A binder for this site must cover exposed leucine and phenylalanine side chains while accommodating the charged residues and bare loop backbone beside them. The target was an ATPase/histidine kinase/DNA gyrase B/HSP90 domain protein from Candidatus Giovannonibacteria, possibly a single domain of it.

Target sequence: MKKILIIDDDRDFSRLLIGLLSKKYKIFAAYDGEEGLLKTNEIKPDLIILDLKMPKMNGIEFLKKIQTGNQTGELPIPILIVSNLDDTEKISEGIALGVRGYIIKSEENFLTIEQDIDRILL

Starting minibinder, 63 residues: MTPRQREIRRLARELLGRGDATLQEAVDLLKYIDRIAQSEEEFDQLREIFVAELMKAVAAAQQ

Co-folded model of the target and the binder:
């Protein structure tokens, strides 16, 4: 069963995704970027769902720390940004760092998020 | 079923049953549940009602 790590300080978002996805995927949660780094190493997830607006270490800082290899835009694990933040600079920065997609929570239908995840993992 | 439980079921049916709610709108109902629950036990009970309606909406969309 493929493993998903959700990194988002909003516990209710994680609860929603667990409710939607736990029949198909093994779901893990972290509630800030530092916890996210630790759990990435422990779990070795197949996908990270990442919020950008978080305390302590925000999502862009997380992306920069998890980046490996010698080339800009190369990430070791597929990352999907799912955030309320509709900010052109942050969106562009995430794309430049090599994320697989950017979903705005206030625009994405709750019934279609599984389909977006399936396209990455299946 | 308590009055608060019935209220949450009605709200969840209205929001999730239409099939056009966003991720944030679904999260906002969970936040409302978190605000009104008077204990962790009640929160779990209200959340189970929300999850039941969520699963009904998912099942309906797959038909």
């Amino acid at each position: 069963m493929k493993k998903i790590l959700i990194i988002d300080d909003d516990r209710d978002f994680s609860r929603l995704l667990i409710g939607l996805l736990s029949k198909k995927y093994k779901i893990f949660a972290a509630y800030d970027g530092e916890e996210g780094l630790l759990k990435t190493n422990e779990i070795k997830p197949d996908l990270i769902i990442l919020d950008l607006k978080m305390p302590k270490m925000n999502g862009i800082e997380f992306l920069k720390k998890i980046q490996t290899g010698n080339q800009t835009g190369e990430l070791p694990i597929p990352i999907l940004i799912v955030s309320n933040l509709d900010d052109t600079e942050k969106i562009s920065e995430g794309i430049a760092l090599g994320v697989r997609g950017y979903i705005i929570k206030s625009e994405e239908n709750f019934l279609t998020i599984e389909q977006d995840i399936d396209r990455i993992l299946l | 079923m308590t009055p608060r439980q019935r209220e949450i079921r009605r709200l969840a049916r209205e929001l999730l049953g239409r099939g056009d709610a966003t991720l944030q709108e679904a999260v906002d109902l969970l936040k409302y549940i978190d605000r009104i629950a008077q204990s962790e036990e009640e929160f779990d009970q209200l959340r189970e009602i929300f999850v039941a309606e969520l699963m009904k909406a998912v099942a309906a969309a797959q038909q």

Every structure and binding outcome here was computed, and none was measured.

The first mutant changed F to Y at position 43, where the binder's third helix rested on target R15. With this edit in place, the binder was predicted to bind better, and the edit was kept. Y43 formed a hydrogen bond to that arginine, suggesting that the added hydroxyl suited its polar end.

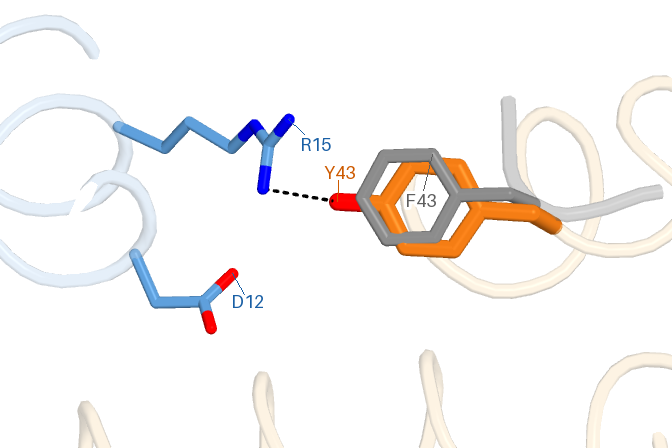
F to Y at position 43 beside target D12 and R15, with the old side chain gray, the new one orange and target residues blue. In every panel, a dashed line is a polar contact in that particular model; a bond that most other predictions lack is treated as absent in the text.

The next mutant changed L to I at position 23 and L to N at position 30, both in the second helix. Binder L23 had made backbone hydrogen bonds with target K105 and E108 and touched F110 and I113, while binder L30 lay against target D12 and L16. The model suggested that the pair greatly hindered recognition. No reliable pose emerged. Branching near the backbone and a polar amide could each have disturbed leucine's fit.

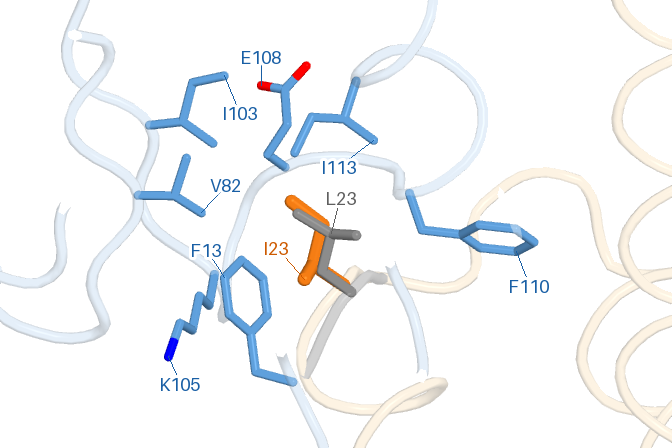
L to I at position 23 among target F13, K105, E108, F110 and I113.

D to Q at position 20, a loop residue grazing target N109, came with L to V at position 30, over target D12 and L16. Predicted binding went down. Binder Q20 stayed peripheral, and V30 touched target D12 and R15 but not L16, perhaps because valine was too short.

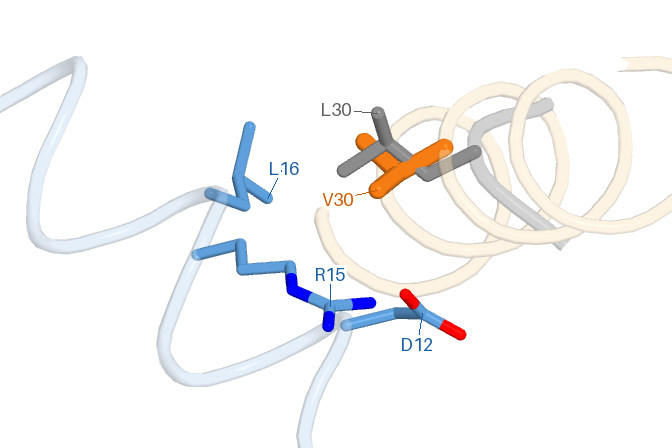
L to V at position 30 beside target D12, R15 and L16.

T to Y at position 22 altered a loop residue lying on target S106 and E107, and Y to W at position 43 replaced the hydrogen-bond partner of target R15. This mutant was expected to bind far less avidly than the best design so far. It could not be placed with confidence, although either larger ring may have caused crowding.

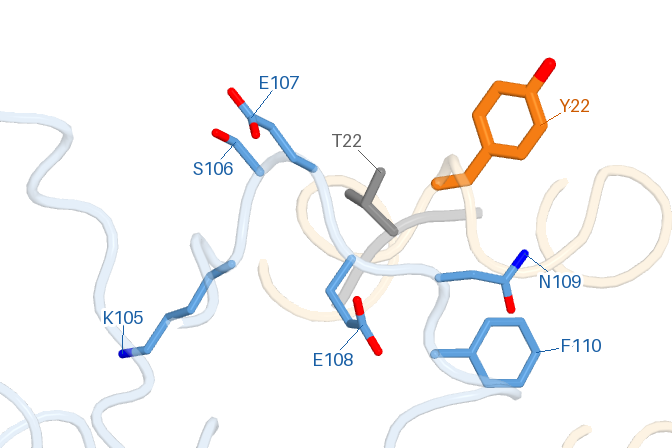
T to Y at position 22, laid onto the earlier pose near target S106 and E107.

Another mutant changed A to L at position 21, a loop residue bonded to the backbone of target F110, and L to M at position 23, which nestled among target K105, E108, F110 and I113. With these edits, modelled binding was far worse. No dependable pose was found; possibly the new side chains disrupted the close pairing of backbones.

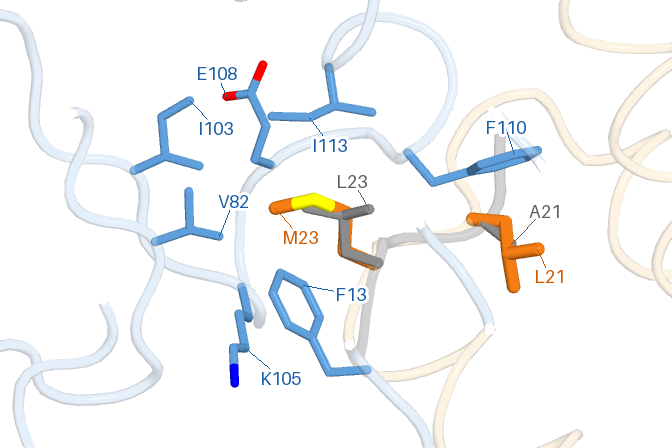
A to L at position 21 and L to M at position 23 near target K105, E108, F110 and I113.

In the third helix, Q to R at position 45 accompanied M to L at position 55. The glutamine had no lasting target contact, and the methionine only brushed target G19 and L20. The model suggested enhanced recognition, and both edits were carried forward. Binder R45 likewise found no steady partner and L55 grazed target G19 and K23, so the contacts did not explain the gain.

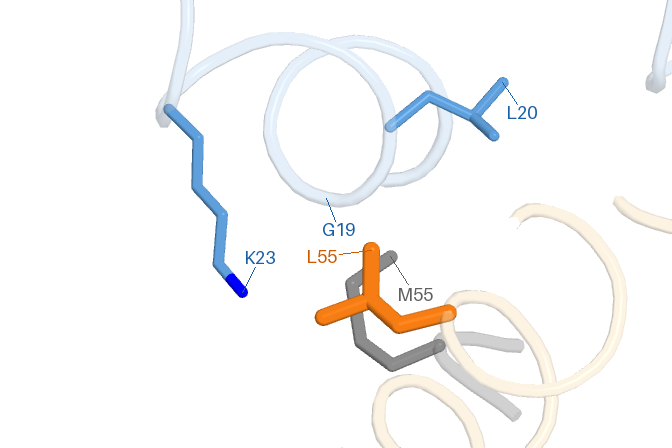
M to L at position 55 near target G19, L20 and K23.

A lone edit, L to A at position 30, shortened the side chain then spanning target D12, R15 and L16. Predicted binding fell sharply. The alanine scarcely reached target D12, binder V27 lost target D12 and L16, and binder A21 no longer packed against target F110. The leucine apparently supported the surrounding interface as well as its own patch.

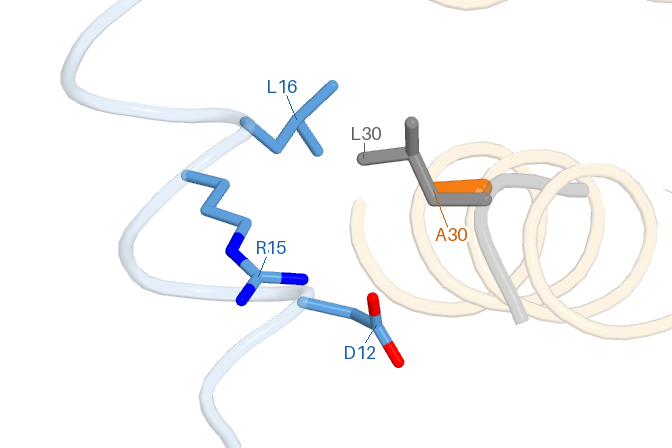
L to A at position 30 beside target D12, R15 and L16.

Next came L to F at position 16, where the first helix met target F110, and L to M at position 54, where the third covered target L16, G19, L20 and F110. The mutant was expected to bind more avidly than the best design so far, and both edits stayed. Each new residue retained the old partners. A broader ring or a more flexible chain may have fitted this nonpolar surface more closely.

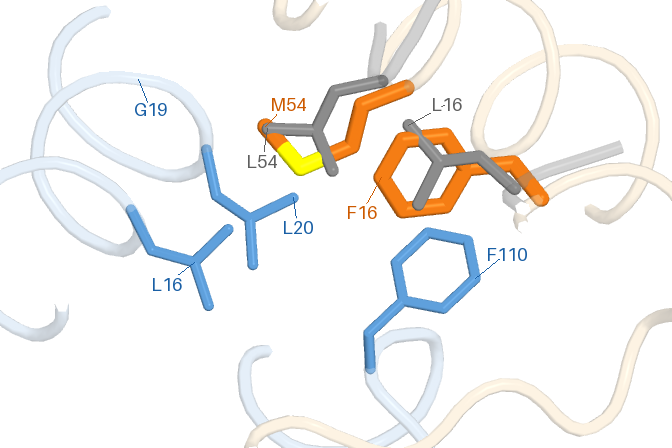
L to F at position 16 and L to M at position 54 with target L16, G19, L20 and F110.

A to R at position 21, against target F110, was paired with K to D at position 31, whose lysine formed salt bridges from the second helix to target D10 and D12. With both in place, the binder was predicted to bind far worse. No trustworthy pose resulted. An acid facing the target's acids would probably be repelled, though the bulky arginine could also have been responsible.

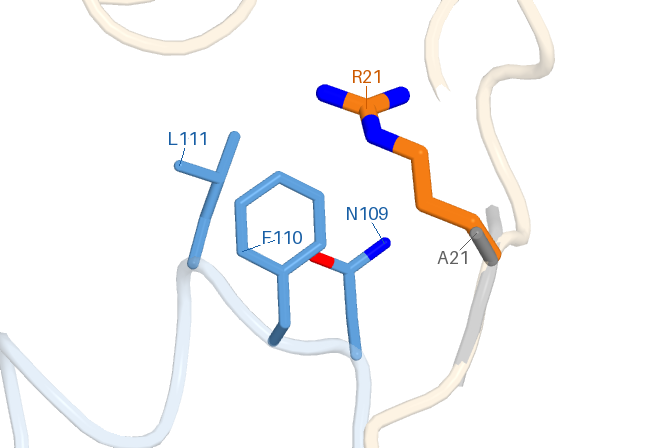
A to R at position 21 near target N109, F110 and L111.

The following mutant changed Q to N at position 24 and R to Y at position 47. The glutamine, early in the second helix, had hydrogen-bonded to target N84 and the K105 backbone; the arginine, in the third, to the backbone of target R15. The model suggested that recognition improved, and both edits were retained. Binder N24 preserved its bonds, while Y47 lay on target R15 and bonded to the backbones of R15 and G19. That grip may have outweighed contacts lost at target N109 and F110, but neither edit was tested alone.

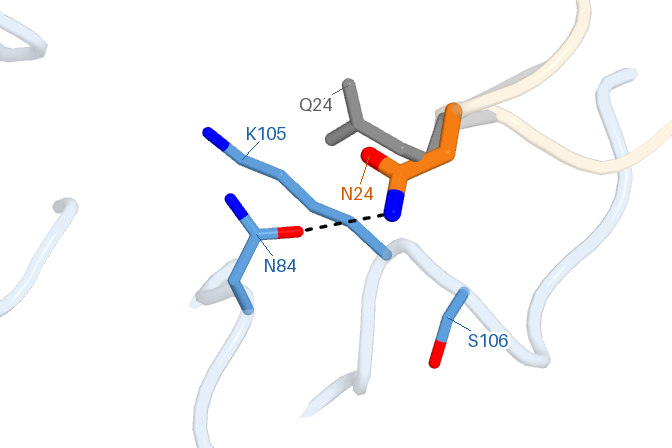
Q to N at position 24 beside target N84, K105 and S106.

Y to R at position 47 then removed that ring from target R15, together with A to R at position 61, where the third helix touched target L111. Computed binding dropped steeply. Binder R47 kept only the bond to the target R15 backbone, R61 still met target L111, and binder A57 lost target F110. Losing the ring or placing a charge beside leucine could have been costly.

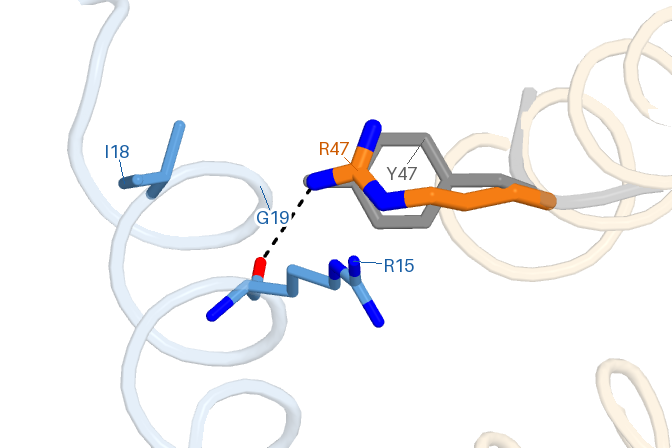
Y to R at position 47 beside target R15, I18 and G19.

L to F at position 30, over target D12, R15 and L16, was combined with K to Y at position 31, opposite target D10 and D12. This mutant was expected to bind much less avidly than the best design so far. Binder F30 kept its partners, but Y31 traded the salt bridges for packing and a hydrogen bond to target D10, and binder V27 lost target L16. Lost charge pairing or added bulk was a plausible cause.

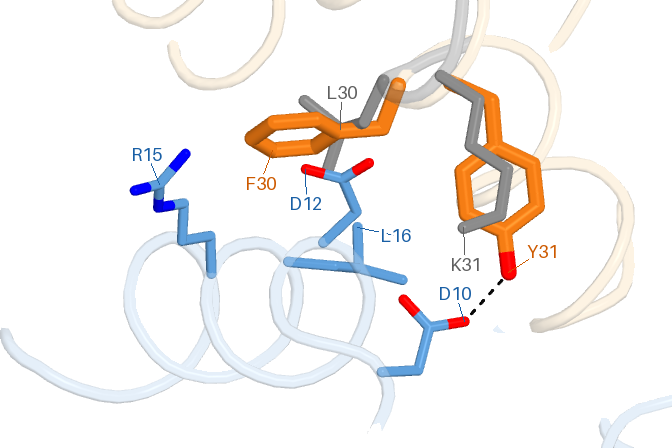
L to F at position 30 and K to Y at position 31 with target D10, D12, R15 and L16.

L to P at position 23 replaced the backbone partner of target K105 and E108, while L to H at position 30 replaced a leucine covering target L16. With these edits, modelled binding was much poorer. The backbone bonds at position 23 vanished, consistent with proline's missing amide hydrogen. Binder H30 bonded to target D12 but left L16, and binder F16 and A21 lost their packing against target F110.

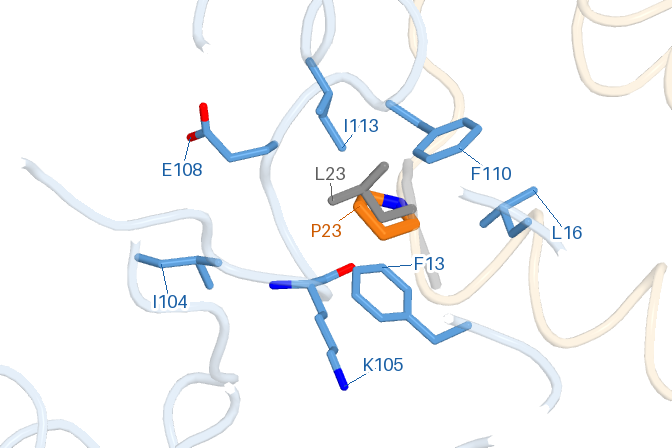
L to P at position 23 among target F13, K105, E108, F110 and I113.

L to M at position 23, against target K105, E108 and I113, returned alongside Y to H at position 43, whose ring by then simply rested on target R15. The model suggested severely hindered recognition. Binder M23 additionally reached target F13, L16, V82 and F110 but lost the E108 backbone bond, while binder H43 hydrogen-bonded to target R15. Touching more residues may have mattered less than backbone alignment.

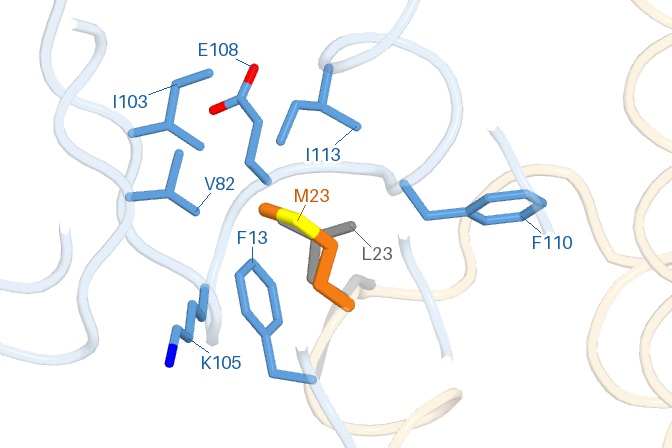
L to M at position 23 among target F13, V82, K105, E108 and F110.

F to D at position 16, on target F110, came with L to Y at position 30, on target D12, R15 and L16. Predicted binding went far down. Binder D16 hardly met target F110, and Y30 bonded to target R15 but abandoned L16. Both edits probably left nonpolar surface less well covered.

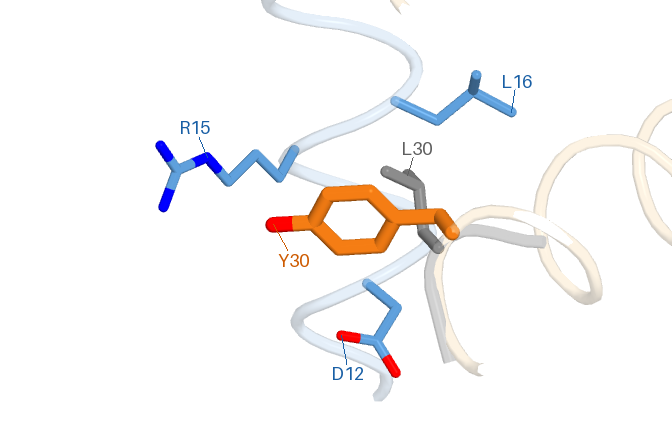
L to Y at position 30 beside target D12, R15 and L16.

D to E at position 20, skimming target N109, accompanied Y to F at position 43, resting on target R15. The mutant was expected to bind about as well as the best design so far and was not adopted. Binder E20 remained marginal and F43 still lay on target R15. The hydroxyl may have become dispensable once it no longer formed its hydrogen bond.

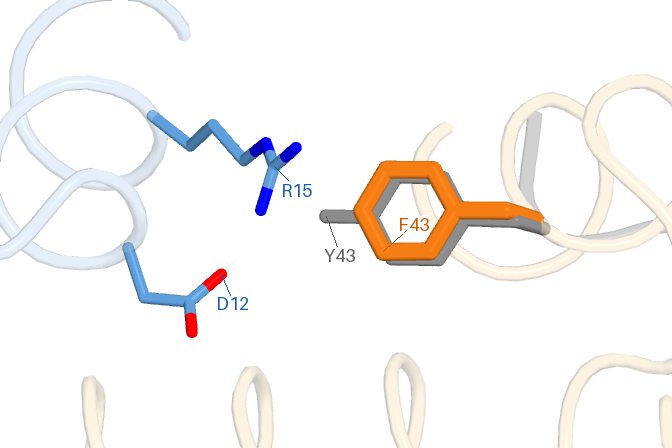
Y to F at position 43 beside target D12 and R15.

The best design overall carried F16, N24, Y43, R45, Y47, M54 and L55. It was predicted to bind far better than the starting design, with a confidently modelled interface.

Final sequence: MTPRQREIRRLARELFGRGDATLNEAVDLLKYIDRIAQSEEEYDRLYEIFVAEMLKAVAAAQQ

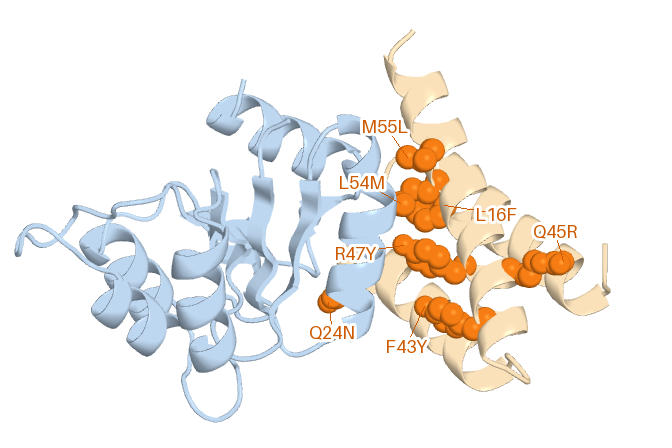
The final complex, with the target pale blue, the binder pale orange and side chains that differ from the start as orange spheres.

The predictions favored a binder whose A21, L23 and N24 paired backbone to backbone with target K105, E108 and F110. They favored nonpolar cover for target L16 and F110, supplied by binder F16, V27, L30, F50 and M54, with the clearest evidence for leucine at position 30. Around that patch, the preferred design set binder K31 opposite target D10 and D12, and aromatic rings at positions 43 and 47 against target R15.

They disfavored every replacement tried for binder L23 or L30, larger residues at positions 21 and 22, an acid at position 16, loss of the lysine at 31, tryptophan or histidine at 43, and arginines at 47 and 61 together. Apart from alanine at position 30, these warnings came from paired edits, so each residue's share remained uncertain.